Substitutions in a minibinder against SsrA-binding protein

The target was the SsrA-binding protein from the Microgenomates group.

Target sequence: MKVINRKLSREYEILETVEAGIVLNGPETKSVFLKQINLDAAYVKLLSGEAYLINADIQKYQFAKQDEYDPKKSRKLLLHKKELLKLQVKTASKGFTLVPVSCYSQGPYIKIEIAVVRGRKDLEKKKIQKKQDIIRNEKREMKEYLKMR

Starting binder: SLAEEIYELLKEKTPESFDKLLEIAEEYGEPDYIEQARKSVEVLKNSDPDSEEYLNALDWFAKVLMAIFKNAGQEEEEEAVQEFYNEWGEEQ

All structures and outcomes here came from computer prediction rather than measurement, and real binding may differ.

1. The first candidate applied p.Lys39Ala + p.Trp60Tyr to the starting binder, the initial parent. In binder helix 3, Lys39 hydrogen-bonded to the backbone of target Pro108 and leaned on Pro108 and Tyr109. In helix 4, Trp60 lay across target Gly21, Leu78, Tyr109 and Lys111. The pair was predicted to be very harmful, and no reliable binding pose remained. Both replacements were smaller and probably covered less surface, but their effects could not be separated.

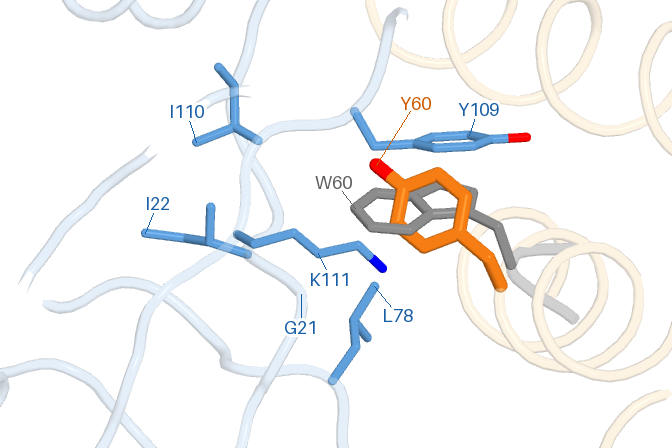
The p.Trp60Tyr site, with the old side chain in gray, the new one in orange, and target residues including Gly21, Leu78, Tyr109 and Lys111 in blue. Here and below, any dashes link polar atoms that lie close in one sampled model; some don't hold up in repeat predictions, and the text doesn't count them.

2. Next, p.Ala67Ile enlarged a helix 4 residue that only grazed target Lys76 and Leu78. The modelled interface deteriorated sharply, and the binder could no longer be placed with confidence. There may have been too little room for a branched side chain.

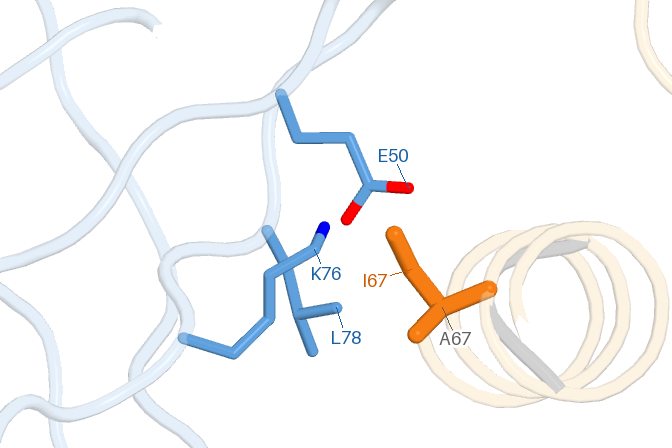
The p.Ala67Ile substitution overlaid on the parent's pose, near target Glu50, Lys76 and Leu78.

3. In p.Val43Ile + p.Ala62Leu, the helix 3 valine had brushed target Pro108 and Tyr109, while the helix 4 alanine had made no consistent target contact. This candidate underperformed badly in silico and gave no dependable pose. Added bulk could have crowded either the interface or the binder's own helices.

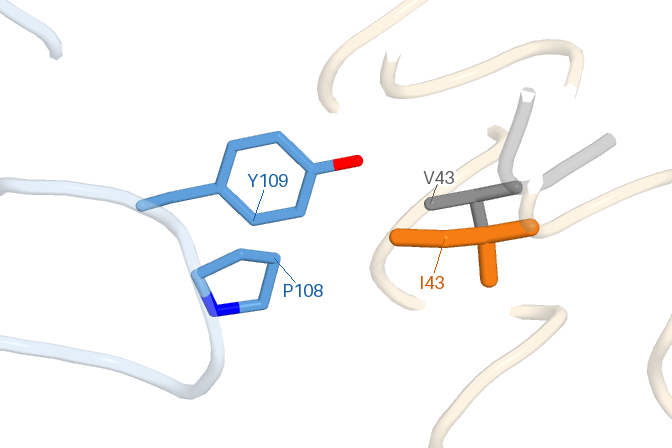
A close view of p.Val43Ile beside target Pro108 and Tyr109.

4. With p.Lys39Ile + p.Trp60Tyr, the substitutions again fell on the lysine at target Pro108 and Tyr109 and the tryptophan spanning target Gly21, Leu78, Tyr109 and Lys111. The combination was predicted to be strongly harmful, leaving the binding mode unresolved. Candidate 1 shared the tyrosine, which cast suspicion on losing the broad indole ring, although both candidates also removed the lysine.

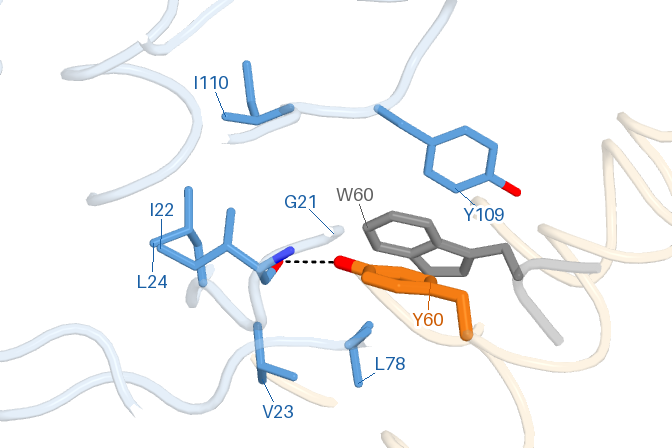
The p.Trp60Tyr site among target residues including Gly21, Val23, Leu78 and Tyr109.

5. The pair p.Lys70Ala + p.Gln82Met replaced a helix 4 lysine resting against target Glu50 and a helix 5 glutamine resting against target Lys81. The modelled interface deteriorated severely, and no trustworthy contacts could be read. Removing polar side chains next to charged target residues was a plausible cause, with the share of each unknown.

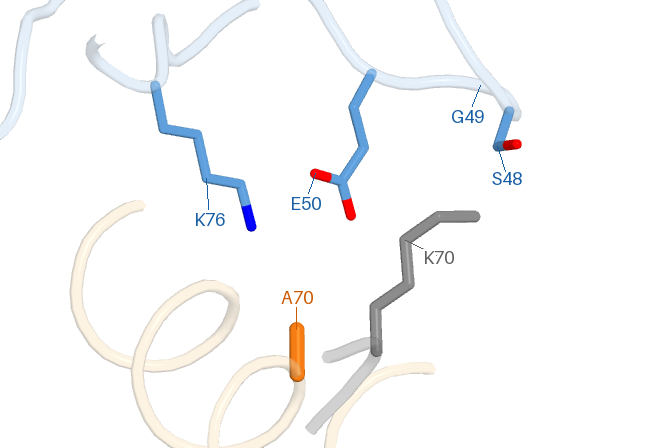
The p.Lys70Ala site with target Ser48, Gly49, Glu50 and Lys76.

6. The substitution p.Ser40Trp changed a helix 3 serine that sat against target Tyr109. In silico it fell far short of the parent, with no convincing bound arrangement. Aromatic rings can stack favorably, but tryptophan was probably too large for a position already close to the tyrosine.

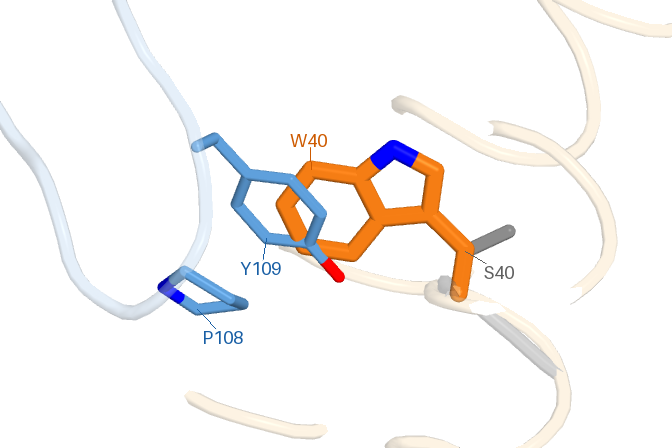
The p.Ser40Trp substitution superimposed on the parent's pose, beside target Pro108 and Tyr109.

7. In helix 4, p.Ala57Tyr replaced an alanine that had only marginal contact with target Tyr109. It was predicted to be very harmful, and the binder's placement became uncertain. The light contact had apparently not meant that there was space for a ring.

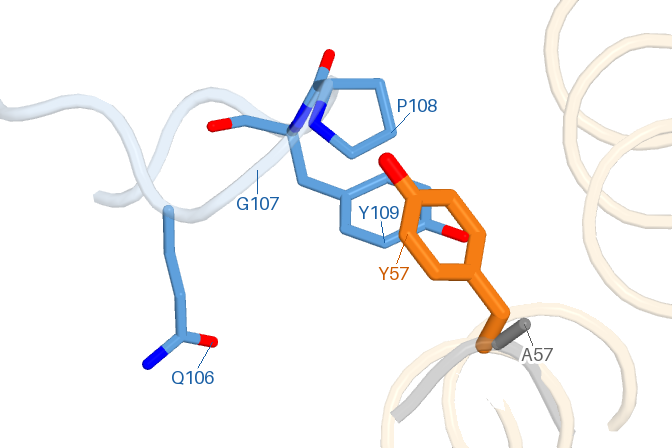
The p.Ala57Tyr substitution on the parent's pose, with target Gln106, Gly107, Pro108 and Tyr109.

8. The next candidate carried p.Gln36Tyr in helix 3, where glutamine lay against target Val23 and hydrogen-bonded to the backbone of target Leu24. The modelled interface deteriorated greatly and no clear pose emerged. A rigid, bulky ring likely fitted poorly so near the target's main chain.

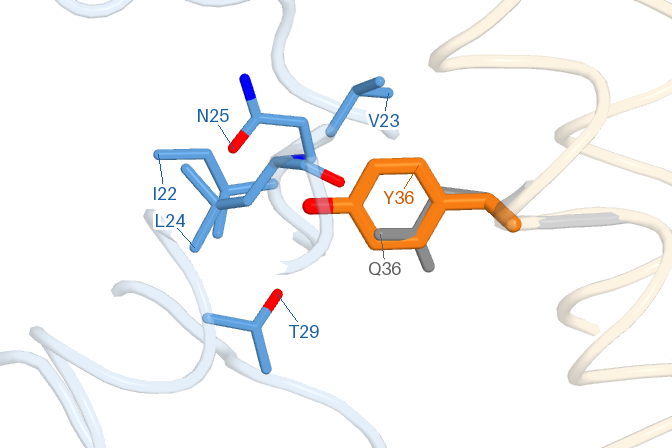
The p.Gln36Tyr substitution on the parent's pose, near target residues including Val23, Leu24 and Asn25.

9. With p.Ala57Leu, the alanine at the edge of target Tyr109 became a larger aliphatic residue. The candidate underperformed heavily in silico, and its contacts could not be assigned. Taken with candidate 7, this suggested a problem of size rather than aromaticity.

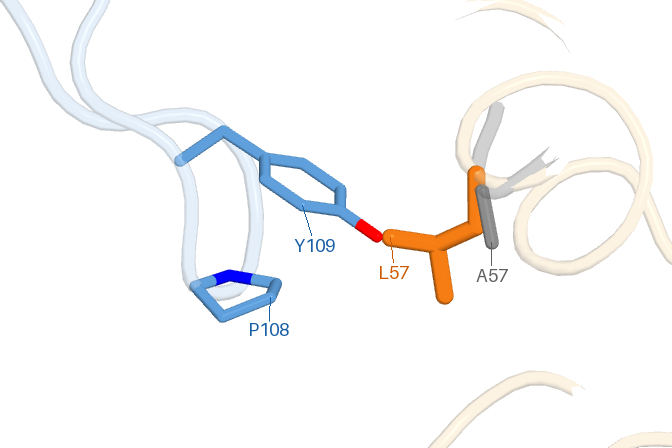
The p.Ala57Leu substitution overlaid on the parent's pose, next to target Pro108 and Tyr109.

10. The substitution p.Lys70Glu reversed the charge of the lysine touching target Glu50. This was predicted to be highly harmful, with no reliable complex. Repulsion between two carboxylates was the simplest reading, and a preference for positive charge here would also fit candidate 5.

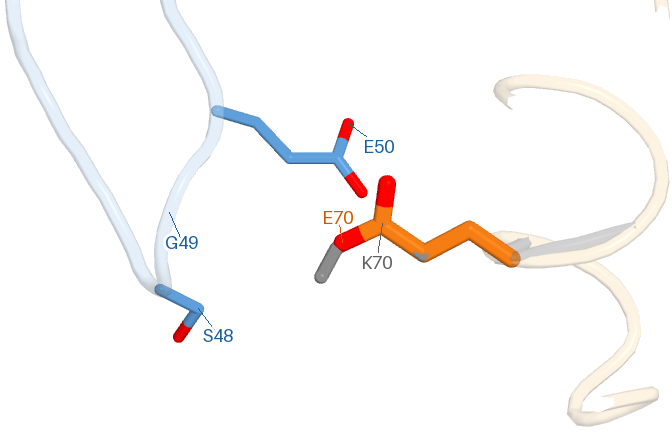
The p.Lys70Glu substitution on the parent's pose, with target Ser48, Gly49 and Glu50.

11. Both parts of p.Asp32Gly + p.Val43Leu lay in helix 3. The aspartate contacted target Asn25 and sat near the similarly charged Glu28, while the valine skimmed target Pro108 and Tyr109. The modelled interface deteriorated drastically, leaving no settled pose. Any relief of repulsion may have been outweighed by glycine loosening the helix or by leucine's bulk.

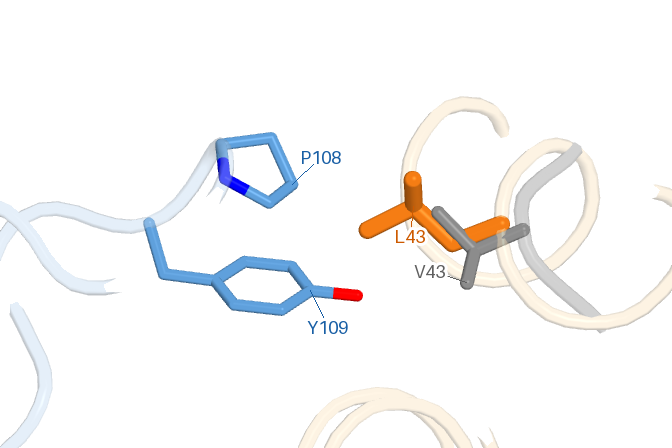
The p.Val43Leu substitution superimposed on the parent's pose, beside target Pro108 and Tyr109.

12. In helix 5, p.Gly89Glu replaced a glycine with no persistent target contact. The modelled interface improved, and this candidate became the parent. Binder Glu89 formed a hydrogen bond to target His80 and a salt bridge with target Lys82. The gain probably came from bringing a carboxylate to an unused positive charge, perhaps aided by glutamate's greater tendency to form helices.

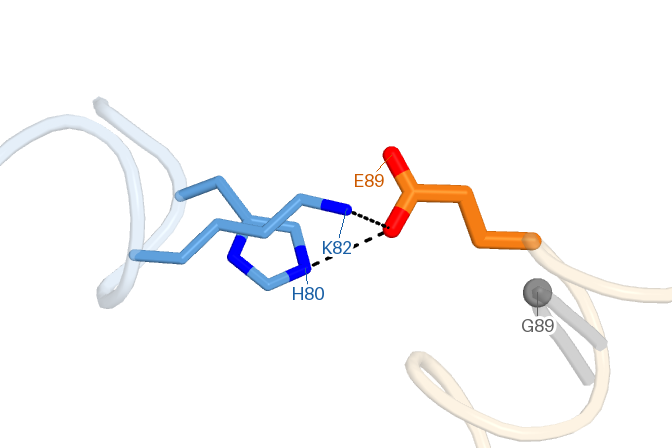
A close view of p.Gly89Glu with target His80 and Lys82.

13. On the Glu89 parent, p.Tyr33His altered a helix 3 tyrosine that lay against target Val23 and Lys76. It was predicted to be very harmful, and the bound orientation was no longer dependable. The smaller, more polar imidazole presumably covered the valine and the lysine's hydrocarbon stem less well.

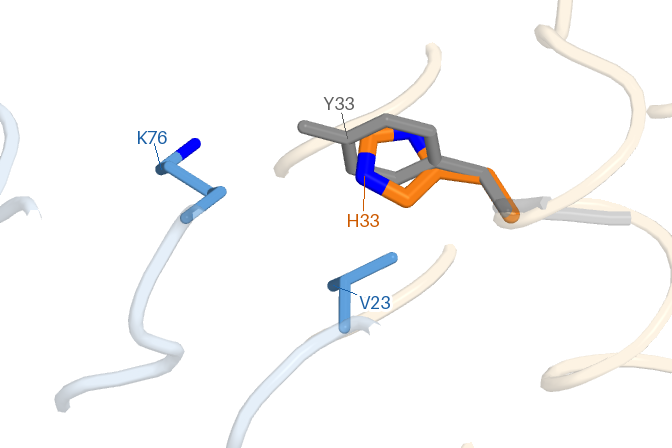
The p.Tyr33His substitution on the parent's pose, near target Val23 and Lys76.

14. The substitution p.Gln36Ser shortened the glutamine that hydrogen-bonded to the backbone of target Leu24. It was predicted to be harmless but no advance, so the parent was kept. Serine rested on target Val23 without that bond. Binder Asn71 and Gln82 gained hydrogen bonds to target Lys76 and His80, respectively, while binder Tyr33 lost its contact with target Lys76 and binder Lys39 lost its bond and packing with target Pro108. These gains and losses may have cancelled out.

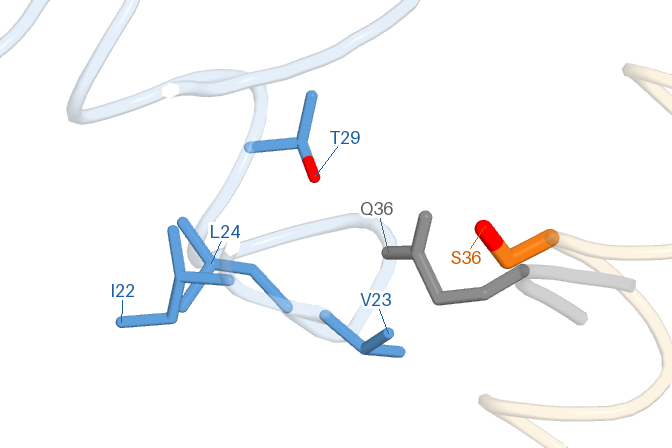
The p.Gln36Ser site with target Ile22, Val23, Leu24 and Thr29.

15. The pair p.Gln36Asn + p.Ser40Pro changed the glutamine bonded to target Leu24 and the serine that, in this parent, only grazed target Tyr109. The candidate outperformed the parent by a wide margin in silico and replaced it. Binder Asn36 kept the backbone hydrogen bond and Pro40 settled against target Tyr109, although binder Lys39 gave up its bond to target Pro108 and its close packing with Pro108 and Tyr109. Proline often disrupts helices, but its compact ring suits an aromatic face, and the shorter amide may have allowed a snugger fit. Neither substitution was tried alone, so the credit belonged to the pair.

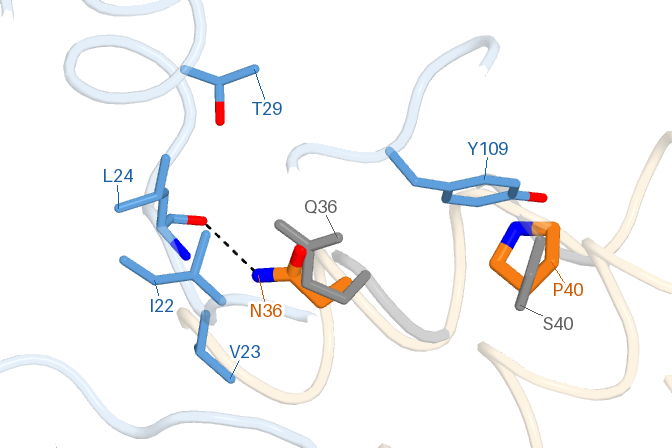
The p.Gln36Asn + p.Ser40Pro sites with target residues including Val23, Leu24 and Tyr109.

16. From that parent, p.Asn36Ser + p.Lys39Ile replaced the asparagine bonded to target Leu24 and a lysine now only loosely touching target Thr29, Pro108 and Tyr109. The modelled interface deteriorated sharply. Binder Ser36 lost the bond and scarcely reached target Val23 and Leu24, while Ile39 nestled against target Pro108 and Tyr109. Binder Asp32 gained a salt bridge with target Lys73 but approached the like charge of target Glu28, and binder Glu35 met target Asn25. The lost bond may have mattered more in this parent than in candidate 14, where serine was tolerated. Isoleucine could equally have been responsible, and the contacts did not settle the question.

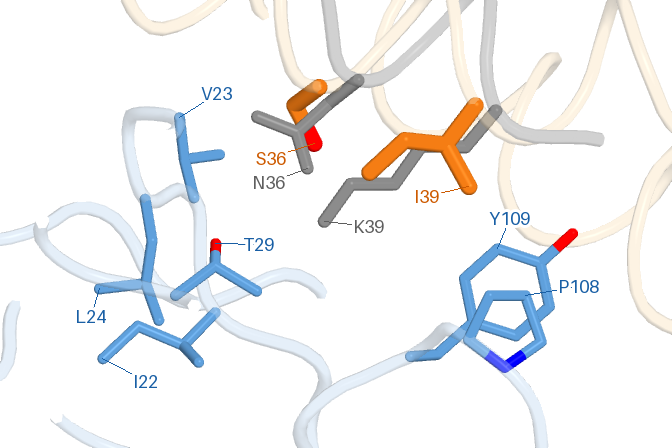
The p.Asn36Ser + p.Lys39Ile sites with target residues including Val23, Leu24, Pro108 and Tyr109.

The best design overall was candidate 15, which carried p.Gln36Asn + p.Ser40Pro + p.Gly89Glu. It far outperformed the starting binder in silico and had a confidently predicted interface.

Final binder: SLAEEIYELLKEKTPESFDKLLEIAEEYGEPDYIENARKPVEVLKNSDPDSEEYLNALDWFAKVLMAIFKNAGQEEEEEAVQEFYNEWEEEQ

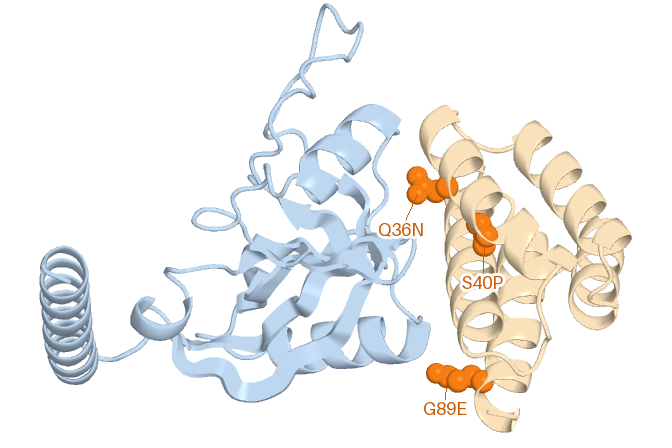
The whole final complex, with the target in pale blue, the binder in pale orange and the side chains that differ from the start as orange spheres.

The predictions favored a binder that met this target with helices 3, 4 and 5. Large aromatics supplied much of the packing: binder Trp60 over target Gly21, Leu78, Tyr109 and Lys111, and binder Tyr33 on target Val23 and Lys76. Beside them, the preferred combination was a short amide at binder position 36, bonded to the backbone of target Leu24, and a proline at 40 against target Tyr109. Complementary charges were favored too, with binder Lys70 at target Glu50 and binder Glu89 at target Lys82 and His80. Binder Lys63, Gln82 and Tyr85 added packing around target Leu78, His80 and Lys81, while binder Asp32 and Glu35 engaged target Asn25 and the Gly26 backbone.

The predictions disfavored bulky side chains at binder positions 36, 40, 57 and 67, histidine at 33 and glutamate at 70. Shrinking binder Trp60, replacing Lys39 and enlarging Val43 also looked risky, though these were only tested in pairs. In general, compact contacts and a well-placed charge fared better in the models than added hydrophobic bulk where the two surfaces already met.